# An antibody Fv against ribosomal protein L29

The target is 50S ribosomal protein L29 from Planctomycetota, possibly just one domain of it.

Target sequence: MSIQNNHELAVTRKKLRLLEERVATLKGQSAADPHVRALTLRSLKSLVNQLREEIARYTAGMGARSTG

Starting design: VH: EVQLVQSGRGLVRPGGSLRLSCAASGFLLMAYPMSWVRQGPGMGLEWVSTIFPNPSITYYVDSVKGRFTISRDNSKDTLFLHMTSLRAEDTAVYYCAKNNDIDSGLYSVDSWGQGTLVTVSS VL: DIVMTQSPSTLSASVGDRVTITCRASQSISSYLAWYQQKPGKAPKLLMYKASNLHTGVPSRFSGSGSGTEFTLTISSLQTDDFATYYCQKESSIRLTFGPGTKVEIK

Every structure and binding outcome here is a computed prediction, with no assay behind it. Numbering is sequential along each chain. Binder residues are marked heavy or light, and all others belong to the target.

The starting design rests CDR-H1 and CDR-H2 on the target's helices. Heavy L28 and M30 lie against K15 and L19, heavy A31 and Y32 against R22, and heavy F52, P53 and N54 along the stretch from L39 to L44. CDR-H3 hydrogen-bonds to the target loop around Q29, where light Y32 also touches A32. Each step tests substitutions on the template, the best design so far, which is initially this one.

## The helical face and its edges

Step 1. Could you say whether heavy M30P and D103Y with light Y32W make a favourable change?

Prediction: No, unfavourable. In the template, heavy M30 lies against K15, L19 and L47, heavy D103 grazes the target loop, and light Y32 meets A32. Proline may lack methionine's reach, but the variant cannot be placed reliably, so its contacts are unknown.

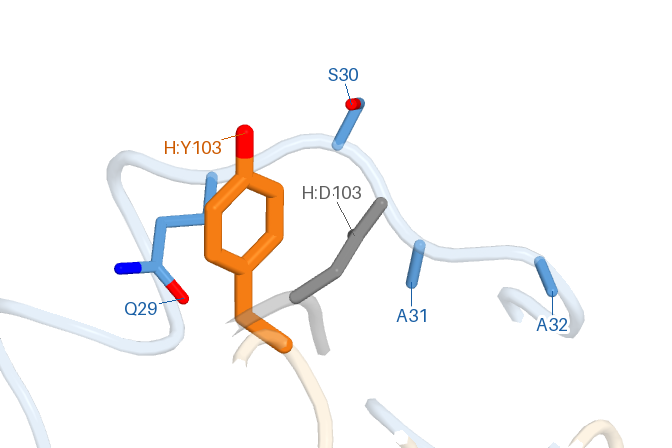
Heavy D103Y near target Q29, S30, A31 and A32, with the old side chain gray, the new one orange and the target's residues blue. In every panel, a dashed line is a polar contact in that particular model; the discussion ignores those that don't recur across predictions.

Step 2. Does the variant with heavy A31Y and S104L bind less well than the template?

Prediction: Yes, far less well. Heavy A31 sits against R22, while heavy S104 hydrogen-bonds to Q29, S30 and A32. Larger side chains could crowd both sites, though no dependable pose confirms this.

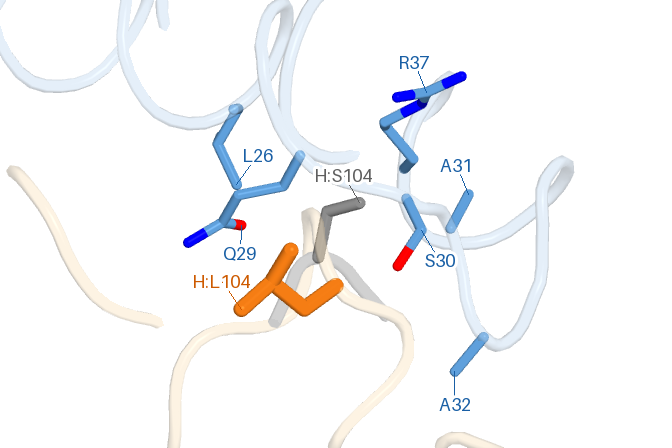
Heavy S104L near target L26, Q29, A32 and R37, with the variant laid onto the earlier design's pose.

Step 3. Can you tell whether heavy Y32V, F52L and N54L damage the interface?

Prediction: Yes, binding likely suffers. The original residues meet R22, L39, T40 and S43. Giving up aromatic rings and a polar amide may spoil that fit, but the new arrangement is uncertain.

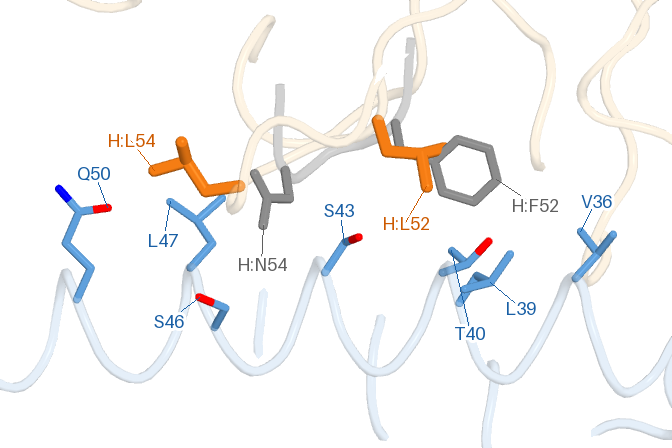
Heavy N54L and F52L beside target L39, T40, S43 and L47.

Step 4. Is combining heavy L28M and A31G with light K50G favourable for binding?

Prediction: No, unfavourable. Heavy L28 nestles among K15, L18 and L19, heavy A31 meets R22, and light K50 only brushes S30. The variant has no trustworthy placement, and no single substitution can be blamed.

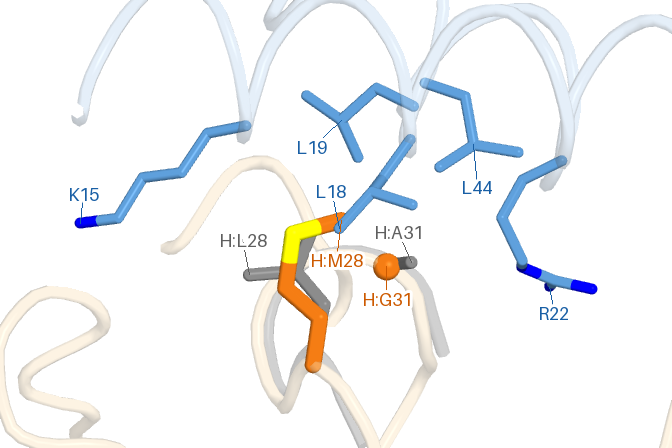
Heavy L28M and A31G facing target K15, L18, L19 and R22.

Step 5. Do heavy L28M, A31L and F52Y leave binding weaker than the template's?

Prediction: Yes, weaker. These substitutions add flexibility beside L18, bulk beside R22 and a hydroxyl near L39 and T40. Any of them might disturb the packing, and again the pose is unresolved.

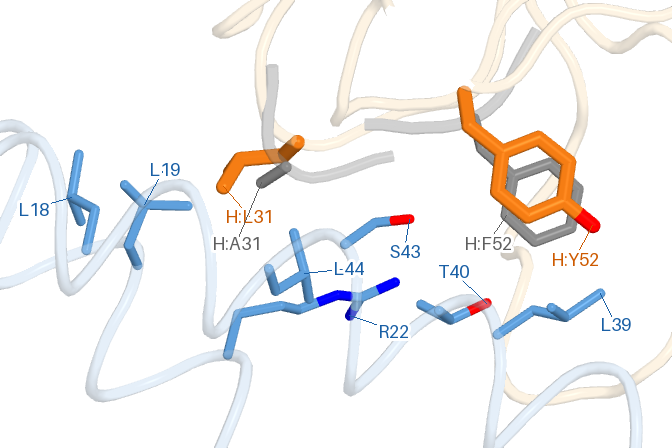
Heavy F52Y and A31L near target R22, L39 and T40.

Step 6. Would heavy N54R and D101I with light S92T harm the interface?

Prediction: Yes, binding likely suffers. Heavy N54 rests on S43, heavy D101 skims R22 and Q29, and light S92 skims D33. Removing an acid near an arginine could be costly, although the variant's contacts cannot be read reliably.

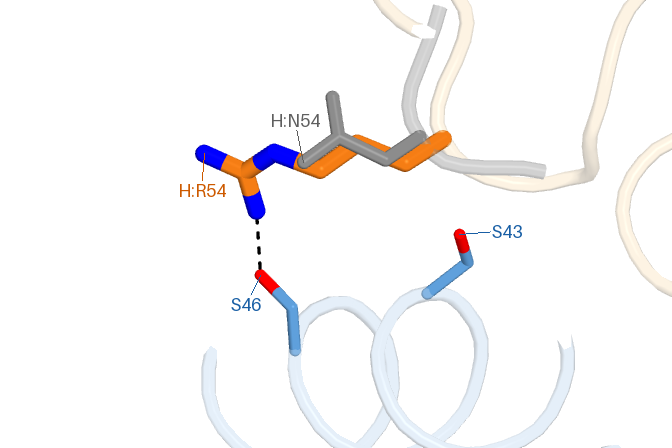
Heavy N54R beside target S43 and S46.

## Around R22 and the target loop

Step 7. Are heavy D101E and I102Y with light S93G a favourable change?

Prediction: Yes, favourable. Where aspartate hardly touched the target, heavy E101 forms a salt bridge with R22 and a backbone hydrogen bond to Q29. Glutamate's extra methylene plausibly brings the charge within reach, though it is not tested alone.

Heavy Y102 gives up isoleucine's backbone bond to Q29, and light position 93 stays out of contact. Heavy D103 gains a bond to the A32 backbone as heavy S104 loses its bonds to S30 and A32. All three substitutions enter the template.

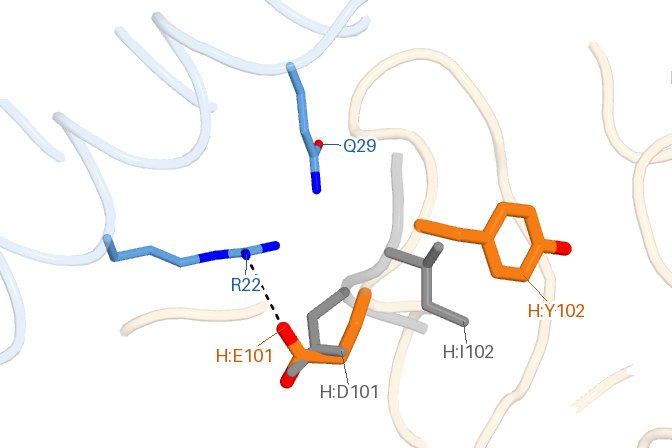
Heavy D101E and I102Y beside target R22 and Q29.

Step 8. Does the variant with heavy G105L and Y107W plus light I94F bind less well?

Prediction: Yes, far less well. Heavy L105 presses on A31 and R37, which glycine only skimmed. Heavy W107 keeps the V36 contact, and light F94 grazes V36 instead of L39. However, the R22 salt bridge and heavy D103's bond to A32 disappear, suggesting that added bulk displaces CDR-H3.

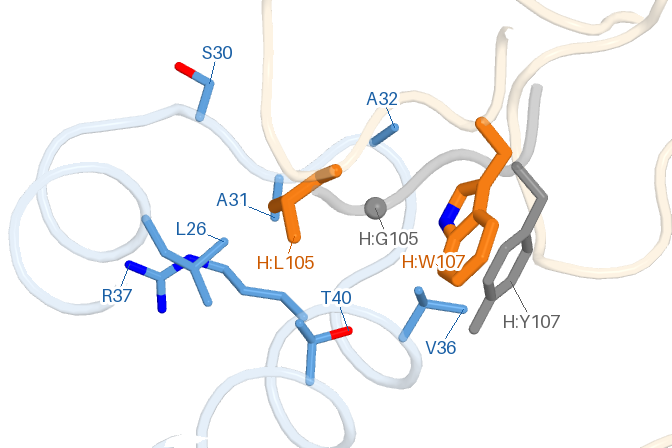
Heavy G105L and Y107W near target A31, A32, V36 and R37.

Step 9. Do heavy Y102F, G105D and Y107R damage the interface?

Prediction: Yes, binding likely suffers. Heavy F102 regains the backbone bond to Q29, and heavy D105 bonds to the backbone of A32 and D33, but heavy R107 largely lets go of V36. The salt bridge and heavy D103's bond to A32 vanish again. A side chain at heavy 105 may win local contacts at its neighbours' expense.

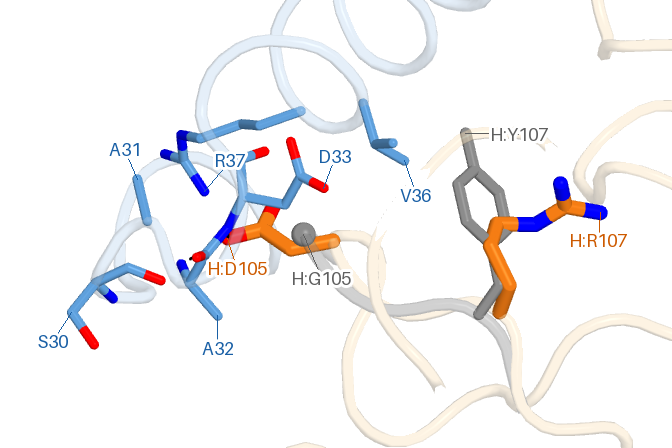
Heavy G105D and Y107R near target A32, D33, V36 and R37.

Step 10. Could you say whether heavy L28V, P33G and S104D favour binding?

Prediction: No, they are unfavourable. The shorter heavy V28 misses L19, and heavy G33 loses proline's contact with T40. Heavy D104 trades contacts with L26, Q29 and R37 for a backbone bond to A32, while heavy D103 loses its own bond there. Thinner packing probably outweighs a new bond from the heavy A31 backbone to R22.

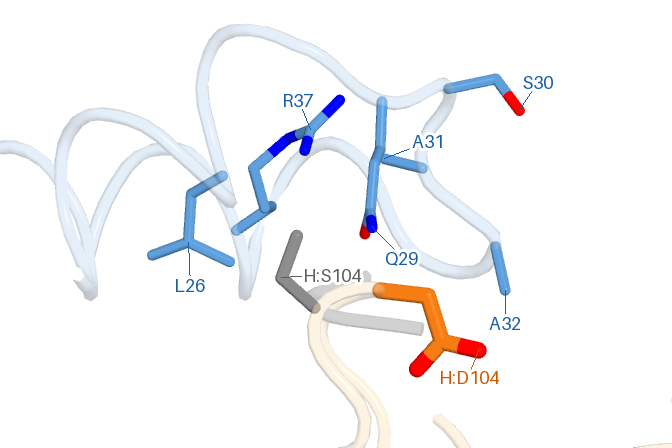
Heavy S104D among target L26, Q29, A32 and R37.

## Around T40 and the neighbouring surface

Step 11. Do heavy A31G, P33H and S56D make the design bind less well?

Prediction: No, it binds better. Heavy H33 keeps proline's packing on T40 and adds a hydrogen bond, as an imidazole can with a threonine hydroxyl. Heavy G31 replaces packing on R22 with a backbone bond, and heavy position 56 still makes no lasting contact. Heavy D103 and S104 gain bonds to S30, although the latter leaves L26.

All three substitutions are carried forward. Heavy A31G also appears in the unfavourable step 4, so its value may depend on its companions.

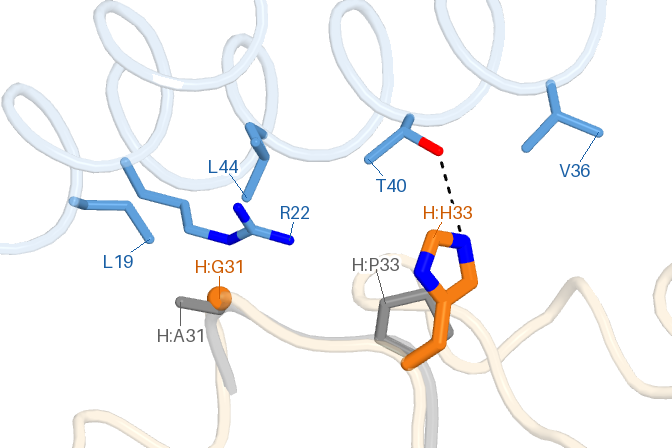
Heavy A31G and P33H near target R22 and T40.

Step 12. Would heavy L106S with light E91S and I94P hurt the interface?

Prediction: Yes, binding likely suffers badly. Heavy S106 loses leucine's contact with A32, light P94 picks up V36, and light position 91 touches the target in neither form. Heavy D103 lets go of S30 and A31, so these substitutions may together unsettle the support for CDR-H3.

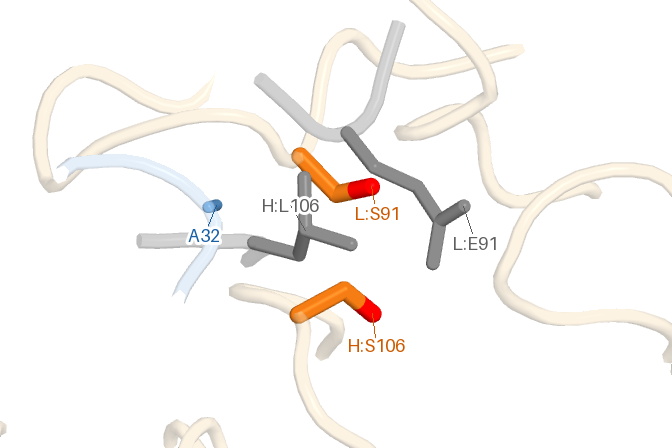
Heavy L106S and light E91S, with target A32.

Step 13. Is the pair heavy P55G and I57N favourable for binding?

Prediction: Yes, favourable. Neither position holds a steady target contact before or after, but nearby heavy N54 gains a hydrogen bond to S43 and packs against L47. A more flexible CDR-H2 may let it settle onto the helix. Both substitutions join the template.

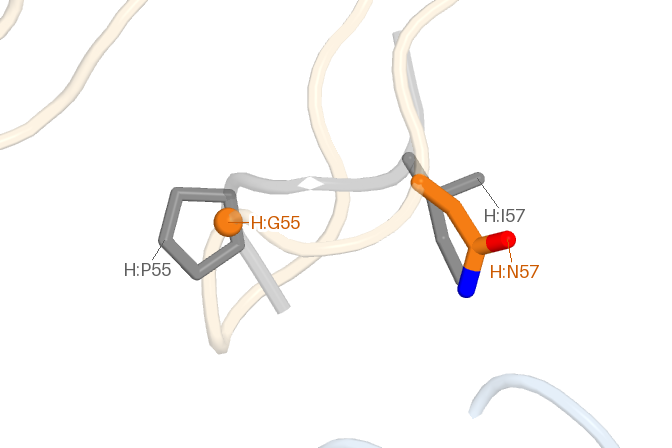
Heavy I57N and P55G, with no target residue close enough to be drawn.

## The contacts at S43 and S30

Step 14. Does the variant with heavy N54L, D103N and S104Y bind less well than the template?

Prediction: Yes, less well. Heavy L54 keeps its packing and backbone bond, but cannot make asparagine's side-chain bond to S43. Heavy N103 retains its hydrogen bonds yet loses packing along S30 to A32. Heavy Y104 reaches L26, T40 and L41 while giving up bonds to Q29 and S30. The broader contact apparently fails to repay the lost polar fit.

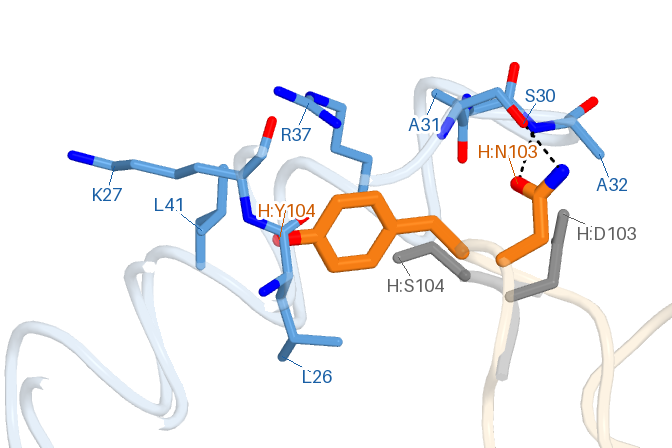
Heavy S104Y and D103N near target L26, S30, A32, R37 and L41.

Step 15. Can you tell whether heavy F52N and P53H damage the interface?

Prediction: Yes, binding likely suffers greatly. Phenylalanine covers L39, T40 and S43, whereas heavy N52 merely brushes S43. Heavy H53 bonds to S43 and meets T40 and L44, but heavy H33 loses T40 and heavy N54 loses its backbone bond to S43. A new salt bridge from heavy D77 to K15 does not rescue the design, which suggests the ring's packing is hard to replace.

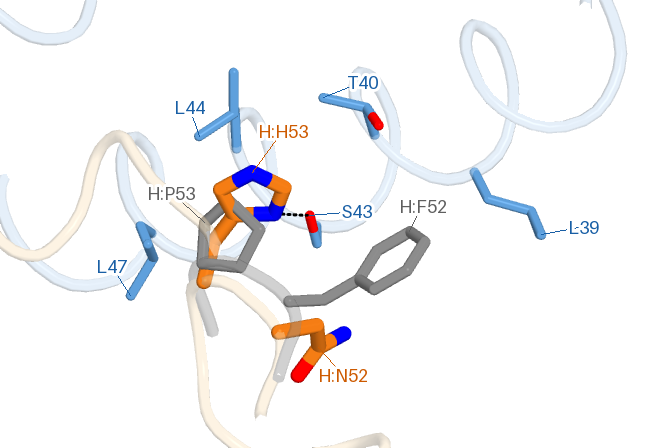
Heavy P53H and F52N against target L39, T40, S43 and L44.

Step 16. Are heavy N100W, S104G and L106S a favourable change?

Prediction: Neutral, neither favourable nor harmful, so the template stays. Heavy position 100 remains out of contact. Heavy G104 loses serine's packing and side-chain bond but keeps the backbone bonds to Q29, S30, A32 and D33, which may be what matters most there. Heavy S106 loosens on A32, while heavy Y107 gains a bond to T40. Tolerance of heavy L106S here suggests it does not explain step 12 alone.

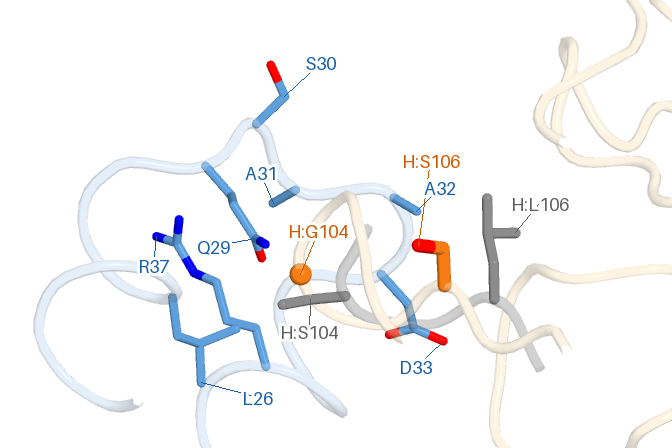
Heavy S104G and L106S beside target Q29, S30, A32 and D33.

Step 17. Do heavy G31P, D103A and S104L give weaker binding than the template?

Prediction: Yes, weaker. Heavy P31 keeps the R22 bond and adds packing on L18 and L19, but heavy L28 loses those same partners. Heavy A103 drops out of contact, and heavy L104 lies on T25 and L26 with none of serine's hydrogen bonds. Nonpolar side chains here seem a poor match for the loop's exposed polar groups.

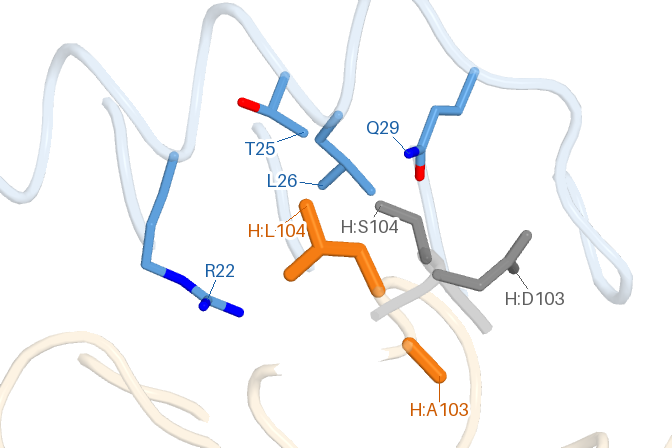
Heavy S104L and D103A near target R22, T25, L26 and Q29, with the old binder laid onto the new pose.

## What the target asks of a binder

The best design overall comes from step 13. It carries heavy A31G, P33H, P55G, S56D, I57N, D101E and I102Y, plus light S93G. It is predicted to bind far better than the start, with a confidently modelled interface.

Final design: VH: EVQLVQSGRGLVRPGGSLRLSCAASGFLLMGYHMSWVRQGPGMGLEWVSTIFPNGDNTYYVDSVKGRFTISRDNSKDTLFLHMTSLRAEDTAVYYCAKNNEYDSGLYSVDSWGQGTLVTVSS VL: DIVMTQSPSTLSASVGDRVTITCRASQSISSYLAWYQQKPGKAPKLLMYKASNLHTGVPSRFSGSGSGTEFTLTISSLQTDDFATYYCQKESGIRLTFGPGTKVEIK

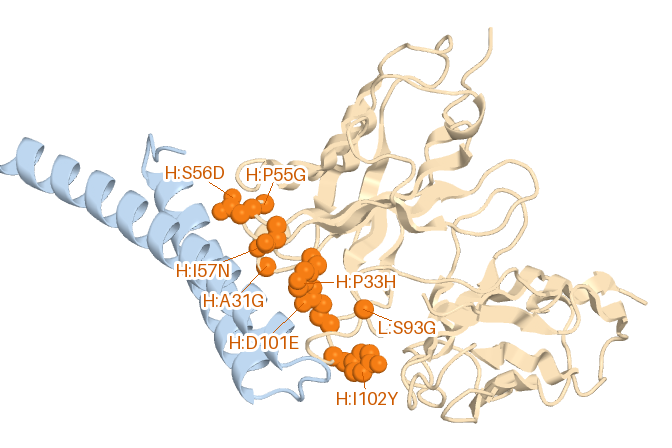
The whole final complex, with the target pale blue, the binder pale orange and the side chains that differ from the start as orange spheres.

Since substitutions are always tested in groups, preferences at single positions are inferences. On the helices, the predictions favour hydrophobic cover: heavy L28 and M30 around L19, heavy F52 over L39 and T40, and heavy P53 against L44. They also favour polar partners within reach, namely glutamate at heavy 101 for R22, histidine at heavy 33 for T40 and asparagine at heavy 54 for S43. Heavy G31 meets R22 through its backbone, and flexibility behind heavy N54 appears helpful.

At the target loop, the predictions favour close hydrogen bonding, with aspartate at heavy 103, serine or glycine at heavy 104 and glycine at heavy 105, while heavy Y107 covers V36. They argue against larger side chains at heavy 31, 104 and 105, against replacing heavy F52 or D103, and against new contacts that cost the R22 salt bridge or the hydrogen bonds to the loop.